Side-chain substitutions in a minibinder against a Lacibacter barrel protein

A phenylalanine on one strand of the target, an outer membrane protein beta-barrel domain-containing protein from Lacibacter, lay within reach of both the first and third helices of an 83-residue minibinder. Around it, the site comprised neighbouring strands and the target's largely hydrophobic N-terminal helix. Nothing was measured: all structures and effects on binding were predicted by a model.

Target sequence: MKSKILSIIIAVIGFTSASYAQKANTIFGGNVIVGAPLGDFRNNYKSVFGIEGFGGFGLGQKAFITGTIGFQSYAPDPSSYDGVYYGKITMIPLKAGVRFYPVNNFFLTGNAGIGLVRDETIEARESRFAYDVGAGLNFSIFNASVHYDAIKRVNAPGSSNAVLLKLGIAIR

Starting binder sequence: SKELALAVSVFFHILVPVGRELIKMQGDGEEVKKELKMNDDMEKWMTKRLNEIAAEGIENDQEFMAKVEEAAKETGAELAALQ

Modelled complex:
Amino acid sequence: MKSKILSIIIAVIGFTSASYAQKANTIFGGNVIVGAPLGDFRNNYKSVFGIEGFGGFGLGQKAFITGTIGFQSYAPDPSSYDGVYYGKITMIPLKAGVRFYPVNNFFLTGNAGIGLVRDETIEARESRFAYDVGAGLNFSIFNASVHYDAIKRVNAPGSSNAVLLKLGIAIR
Amino acid sequence: SKELALAVSVFFHILVPVGRELIKMQGDGEEVKKELKMNDDMEKWMTKRLNEIAAEGIENDQEFMAKVEEAAKETGAELAALQ
Repeated sequence: MKSKILSIIIAVIGFTSASYAQKANTIFGGNVIVGAPLGDFRNNYKSVFGIEGFGGFGLGQKAFITGTIGFQSYAPDPSSYDGVYYGKITMIPLKAGVRFYPVNNFFLTGNAGIGLVRDETIEARESRFAYDVGAGLNFSIFNASVHYDAIKRVNAPGSSNAVLLKLGIAIR
Repeated sequence: SKELALAVSVFFHILVPVGRELIKMQGDGEEVKKELKMNDDMEKWMTKRLNEIAAEGIENDQEFMAKVEEAAKETGAELAALQ
């Protein structure tokens, strides 16, 4: 089978580079992610670590329509009080969204899409609806933001929520 | 510029492990192992090319990114030849 994934990665680099070289109104960047689960999710998981890349095009004077792809790992809490042995959860988010700069160095963002989830506790792989909203600062090439992140549950009401800190690069 | 060179390097080196994890989600067979090796080869080639482009000291950012686009095309062609 030919690798479509490798082709997509290279095409993303090429397209982003070509768009910037043509002076198209573009944004691109990437982040490392640290965070903590919220609510009931916090009972069994203690931390989130991840990485993501993003890119997009200007939408008017202050906003960008964006796409994001990443990887997030949720570490189980070894001191969980319910006695169940929990394995890690991993997710690859694939989201589209908007980044809005109401003033030069401050932005608001919202993203929604799917998360490709692997849950080691129940040995399951599934796609879940995922979204985040956040706010942050962008000085020069540096980007820092805080997000409320949610993964919709498949077999129960509500979502698995987390607060994330993202630190990295954003070129616009 | 030096800032753009750093940003491109970071962008590429974040996407590589994301790609690796996507490949792993396809399964554990011999085709997946082959794809993982191709991903490693892609990383080596692009890293070499990005370092060479950064060493050229290109001041014009549009020219810099045109060189990065060229490198991506070259790497894509090499990957296609291996398939």

Each variant was made from, and compared with, the best design so far, called the template. Substitutions were always in the binder and were carried forward only when a variant became the template.

V68Q/E69Y altered helix 3, where V68 had rested on target S17 and E69 on target A18. It yielded a binder predicted to grip the target less firmly than the template. Its placement was uncertain, so new contacts could not be assigned, nor the two substitutions told apart.

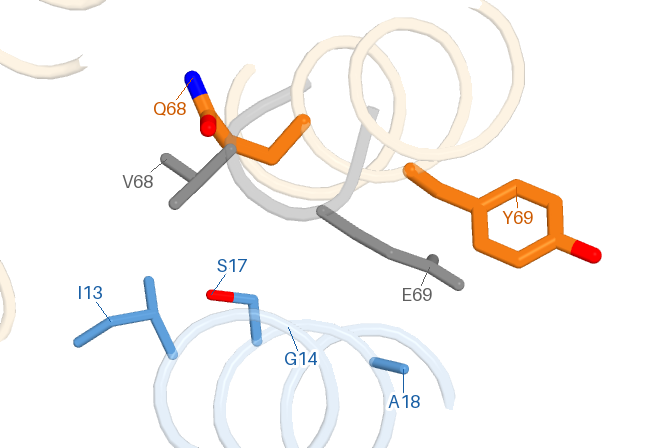
V68Q/E69Y overlaid on the template's pose near target S17 and A18, with old side chains gray, new ones orange and target residues blue. Here and below, any dashes link polar atoms that lie close in one sampled model; some don't hold up in repeat predictions, and the text doesn't count them.

I14T/L15W changed helix 1, where I14 had lain against target G30, N31 and E52, and L15 against target I13. With the pair in place, predicted binding fell. No reliable arrangement emerged; either the smaller, more polar threonine or the bulky tryptophan might have disturbed the fit.

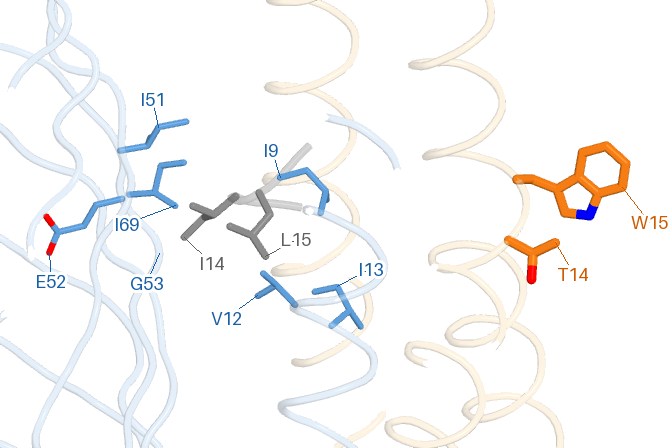
I14T/L15W overlaid on the template's pose, with target I13, I51 and E52.

D61P replaced an aspartate of helix 3 that only grazed target Y20. The predicted effect was weaker binding. The complex could not be modelled with confidence, and so marginal a contact did not explain the loss.

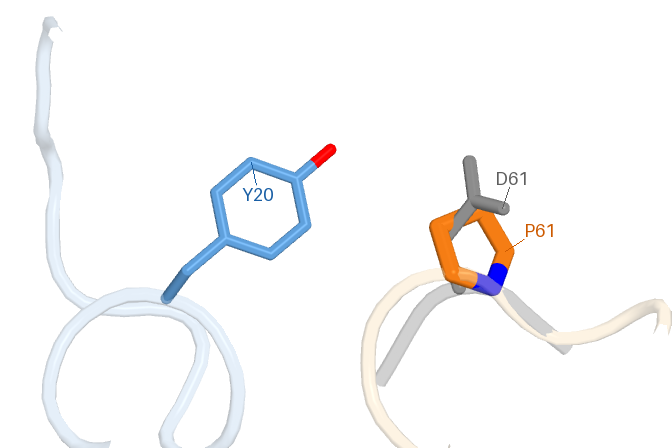
D61P overlaid on the template's pose beside target Y20.

M42R exchanged a methionine of helix 2 that had leaned on target L6 and I10. Predicted affinity was lower than the template's, and the binding geometry was unresolved. Arginine is long and flexible like methionine, but its charged tip was probably ill suited to these aliphatic neighbours.

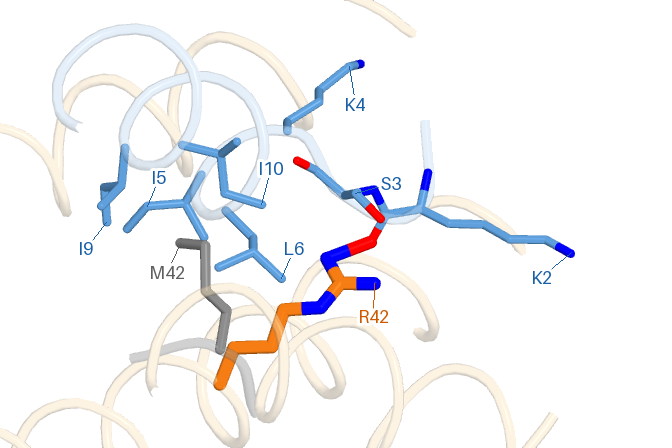
M42R with target L6, I9 and I10.

I14D put a carboxylate in place of the isoleucine that covered target G30, N31 and E52. This binder was predicted to adhere less well than the template, and its position was doubtful. Aspartate may have been repelled by target E52, although loss of hydrophobic cover would also fit the earlier variant with threonine here.

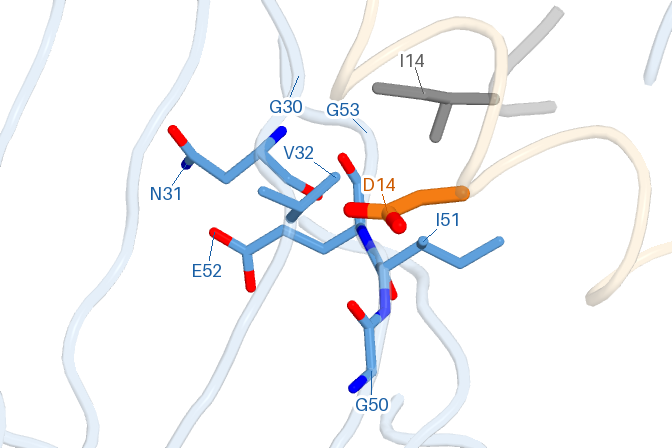
I14D overlaid on the template's pose near target G30, N31 and E52.

D61P/E69P introduced prolines into helix 3, at the fringe of target Y20 and at the contact with target A18. Computed affinity worsened, with no trustworthy structure to inspect. Proline lacks the amide hydrogen that sustains a helix and could have distorted this one at position 69, but D61P had already been unfavourable alone.

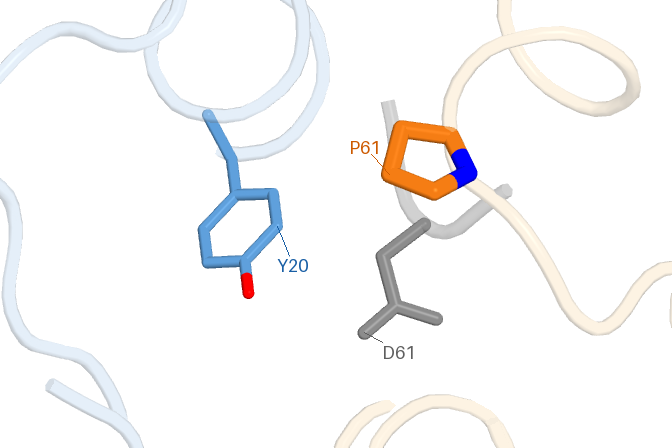
D61P from the D61P/E69P variant, overlaid on the template's pose beside target Y20.

L4A shortened a leucine of helix 1 that had sat against target Y20 and F28. The resulting binder was expected to hold the target less firmly. Although its orientation was uncertain, a methyl group presumably could not cover the aromatic rings as leucine had.

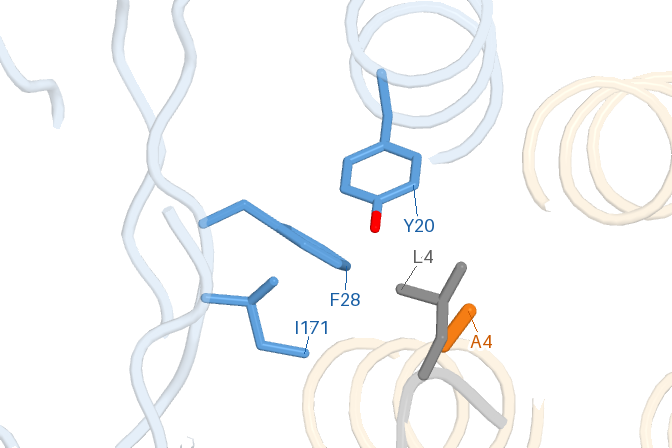
L4A with target Y20, F28 and I171.

In F11K/G76Y, F11 of helix 1 had been nestled among target I13, T16, F28 and G29, whereas G76 of helix 3 had merely brushed target I10. With both substitutions present, predicted binding declined, and no dependable complex was obtained. A charge in the phenylalanine's largely apolar surroundings was a plausible cause, but crowding by tyrosine could not be excluded.

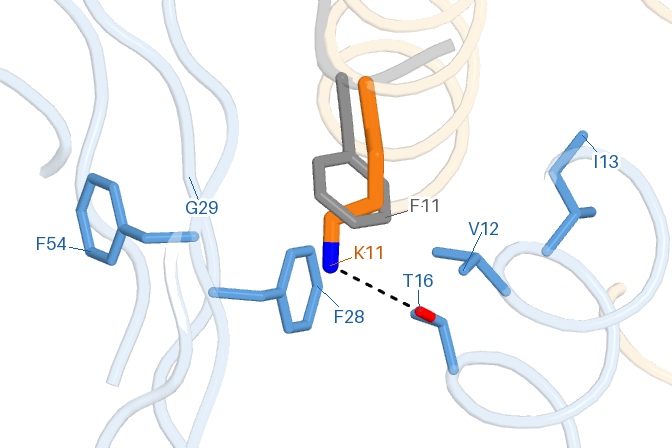
F11K from the F11K/G76Y variant, with target I13, T16 and F28.

L79A trimmed a leucine of helix 3 that made only glancing contact with target L6 and I10. Binding was predicted to weaken, and the binder's placement was unsure. The slight contacts gave little explanation, though the leucine may also have supported the binder's own fold.

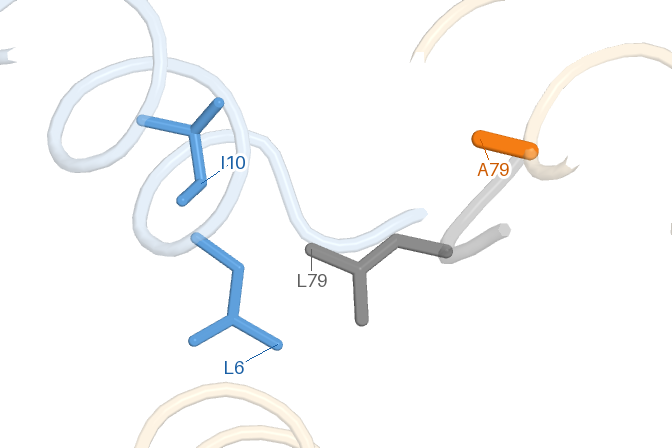
L79A overlaid on the template's pose near target L6 and I10.

E21P replaced a glutamate of helix 1 that had rested on target F71. Modelled affinity was lower, without a credible binding mode. A proline here might have kinked the helix that carried much of the interface, besides shortening the reach towards the ring.

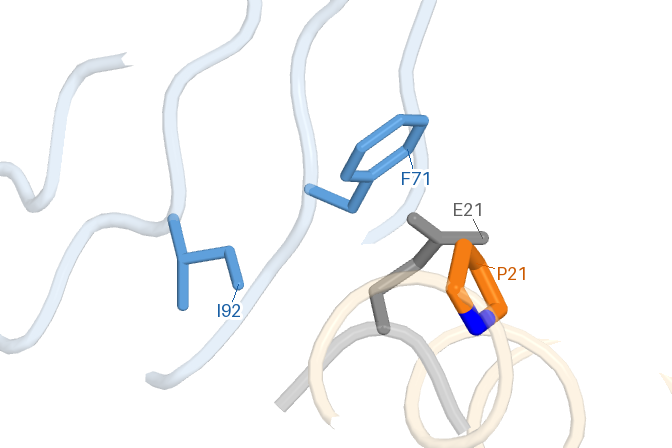
E21P overlaid on the template's pose with target F71 and I92.

V18I/N39M enlarged a valine of helix 1 that met target I51, I69 and G70, and replaced an asparagine of helix 2 beside target L6. The variant was predicted to stick less well than the template. Its geometry remained in doubt, and the old contacts did not reveal why apolar substitutions in largely apolar surroundings had fared poorly.

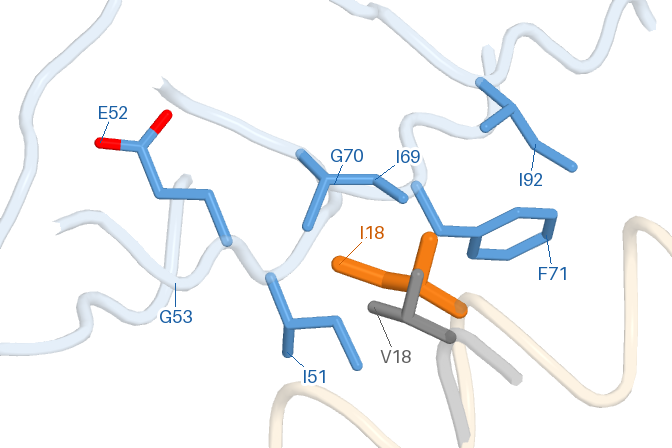
V18I from the V18I/N39M variant, overlaid on the template's pose near target I51, I69 and G70.

A7W/N39Y placed aromatic rings where A7 of helix 1 had fitted against target F28 and I171, and where N39 had touched target L6. Predicted affinity deteriorated, and the model settled on no convincing arrangement. Tryptophan may have overfilled a space suited to alanine, although its effect was not separated from that of tyrosine.

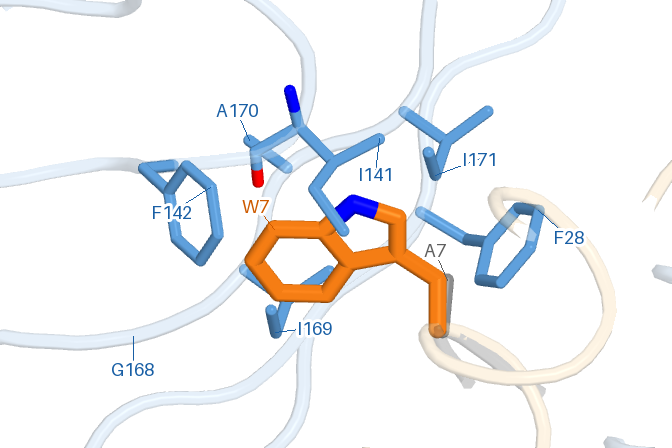
A7W from the A7W/N39Y variant, overlaid on the template's pose near target F28, I169 and I171.

Q62R changed a glutamine of helix 3 lying against target A21 and K23. It gave a binder with a weaker predicted grip and an ill-defined position. Repulsion between the arginine and the target's lysine was one reasonable interpretation.

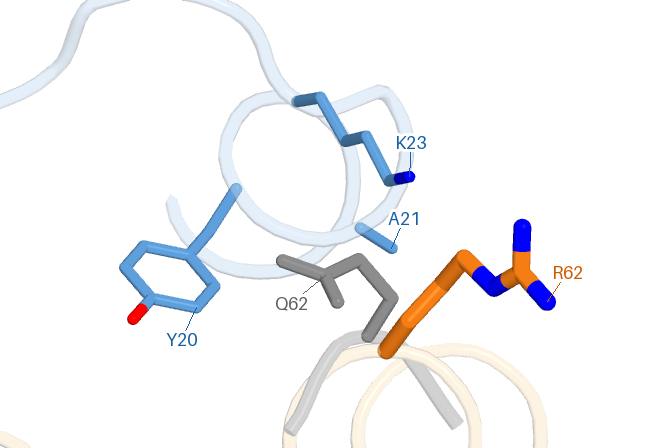
Q62R overlaid on the template's pose with target Y20, A21 and K23.

V18I alone added a methylene group to the valine facing target I51, I69 and G70. With it in place, predicted binding rose greatly, and this variant became the template. The isoleucine kept those partners and reached target E52, while a backbone hydrogen bond appeared between binder E69 and target S17. The longer side chain probably filled the space over the strands better, helped by the absence of a side chain on target G70. The earlier loss with V18I/N39M therefore pointed to N39M, or to the combination.

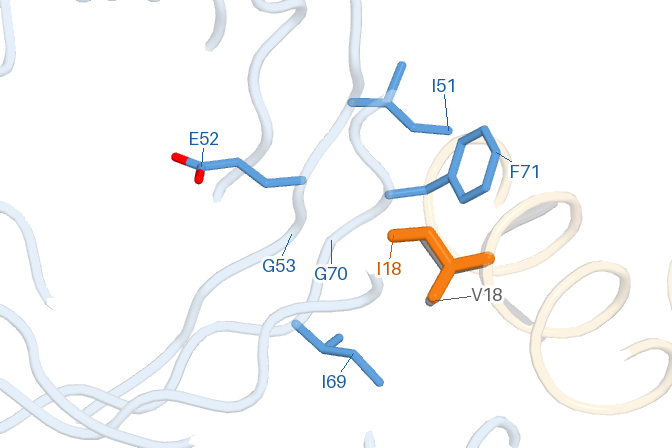
V18I with target I51, E52, I69 and G70.

D61P was next applied to the V18I template, in which the aspartate still only skimmed target Y20. The computed effect was much weaker binding, with no reliable structure of the complex. Its recurrence on a different template suggested a role for the aspartate or its backbone in shaping helix 3, which the contacts could not confirm.

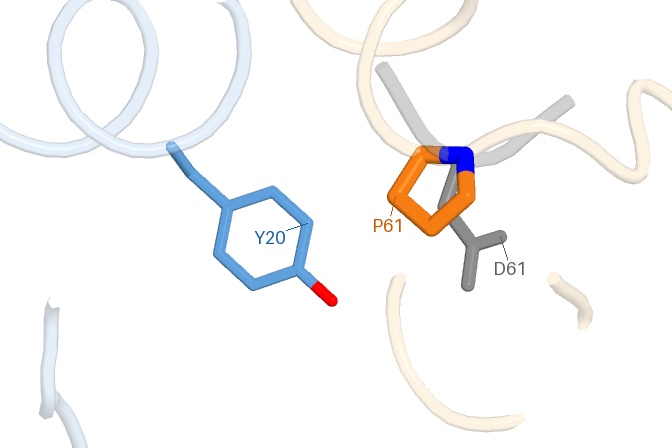
D61P overlaid on the V18I template's pose next to target Y20.

P17F/E69H replaced a proline of helix 1 that touched target I51, and the glutamate that lay on target A18 and formed the backbone hydrogen bond to target S17. Predicted affinity was higher, and both substitutions joined V18I in the template. F17 retained target I51 and added target F71. H69 kept the glutamate's interactions, settled against target S17 and hydrogen-bonded to the backbone of target G14.

Elsewhere, binder L4 gained target I171, and binder F11 exchanged target G29 for G53 and F54, while binder I14 lost target N31 and binder I18 lost target I51. Aromatic packing, a more regular helix without proline and the new hydrogen bond could each have helped, but neither substitution was examined alone.

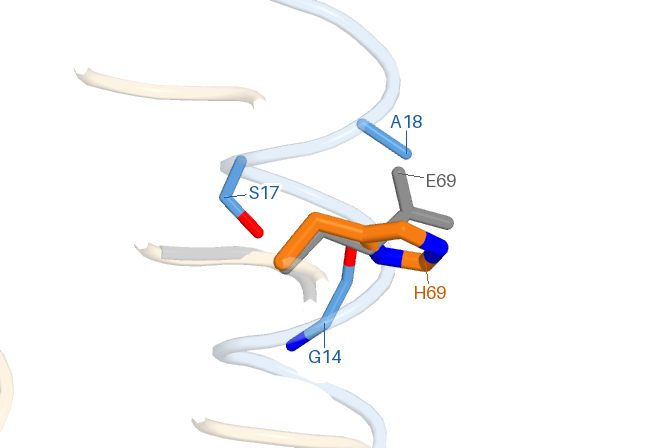
E69H from the P17F/E69H variant, with target G14, S17 and A18.

D61V/T75W altered helix 3, where D61 now lay against target Y20 and T75 against target I10. This binder was predicted to attach less well than the template. V61 kept the tyrosine and W75 spread across target I9, I10 and I13, but binder L4 lost target Y20 and I171, and binder F11 lost target G53. The local gain may thus have come at the cost of unseating helix 1, through either substitution.

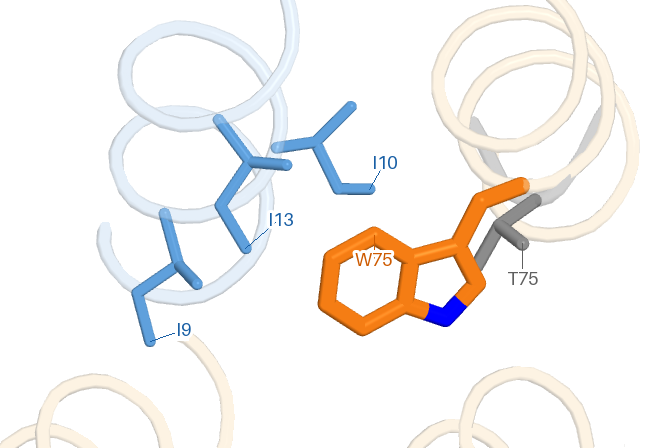
T75W from the D61V/T75W variant, with target I9, I10 and I13.

L4K/Q83V changed the leucine that met target Y20, F28 and I171, and the terminal glutamine beside target K2. Computed affinity worsened, so the template stood. K4 retained target Y20 and I171 but lost F28, and V83 left target K2 and scarcely reached M1. Together with L4A, this suggested that F28 was best covered by a sizeable apolar side chain, although Q83V may have contributed.

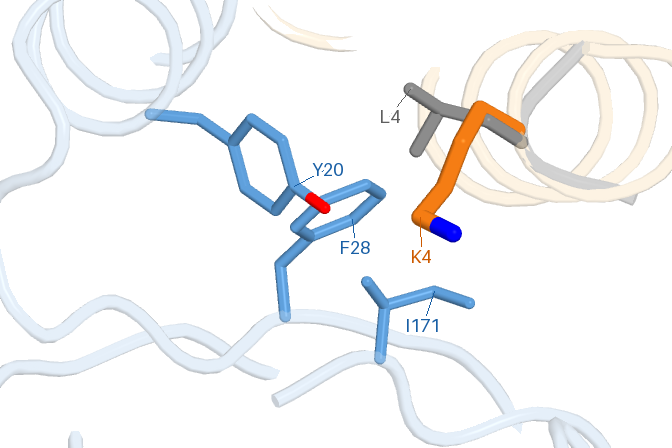
L4K from the L4K/Q83V variant, with target Y20, F28 and I171.

The best design overall carried P17F/V18I/E69H. It was predicted to bind far better than the starting design, and its interface was modelled with confidence.

Final binder sequence: SKELALAVSVFFHILVFIGRELIKMQGDGEEVKKELKMNDDMEKWMTKRLNEIAAEGIENDQEFMAKVHEAAKETGAELAALQ

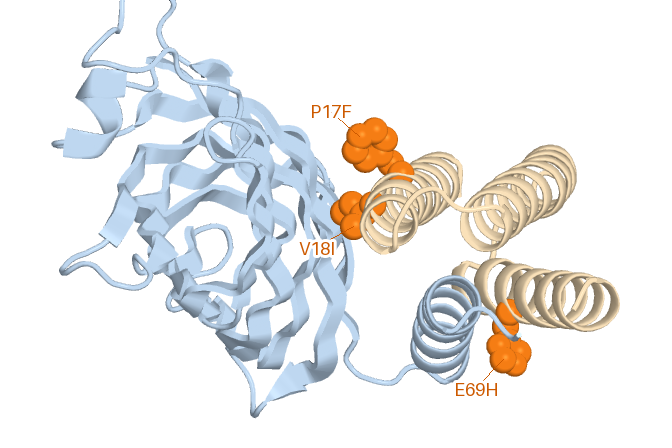
The final complex, with the target pale blue, the binder pale orange and side chains differing from the start as orange spheres.

The predictions favoured a mainly hydrophobic interface carried by helix 1. Target F28 was best served by binder L4, a small residue at position 7 and an aromatic at position 11, though the evidence for the latter positions came from paired substitutions. Over the neighbouring strands, the model preferred an apolar residue at binder position 14 and, most clearly, isoleucine at 18. Phenylalanine at binder position 17, facing target I51 and F71, was favoured jointly with histidine at 69, hydrogen-bonded to the target's helix. Along target L6 and I10, binder M42 and L79 were preferred to arginine and alanine, respectively.

The predictions argued against charge at binder positions 14 and 42, arginine beside target K23, shortening the leucines at 4 and 79, and proline at 21 or 61. Every variant that introduced tryptophan also fared worse, although always with another substitution. Many of these losses lacked a dependable structure, so the reasons offered for them remained tentative.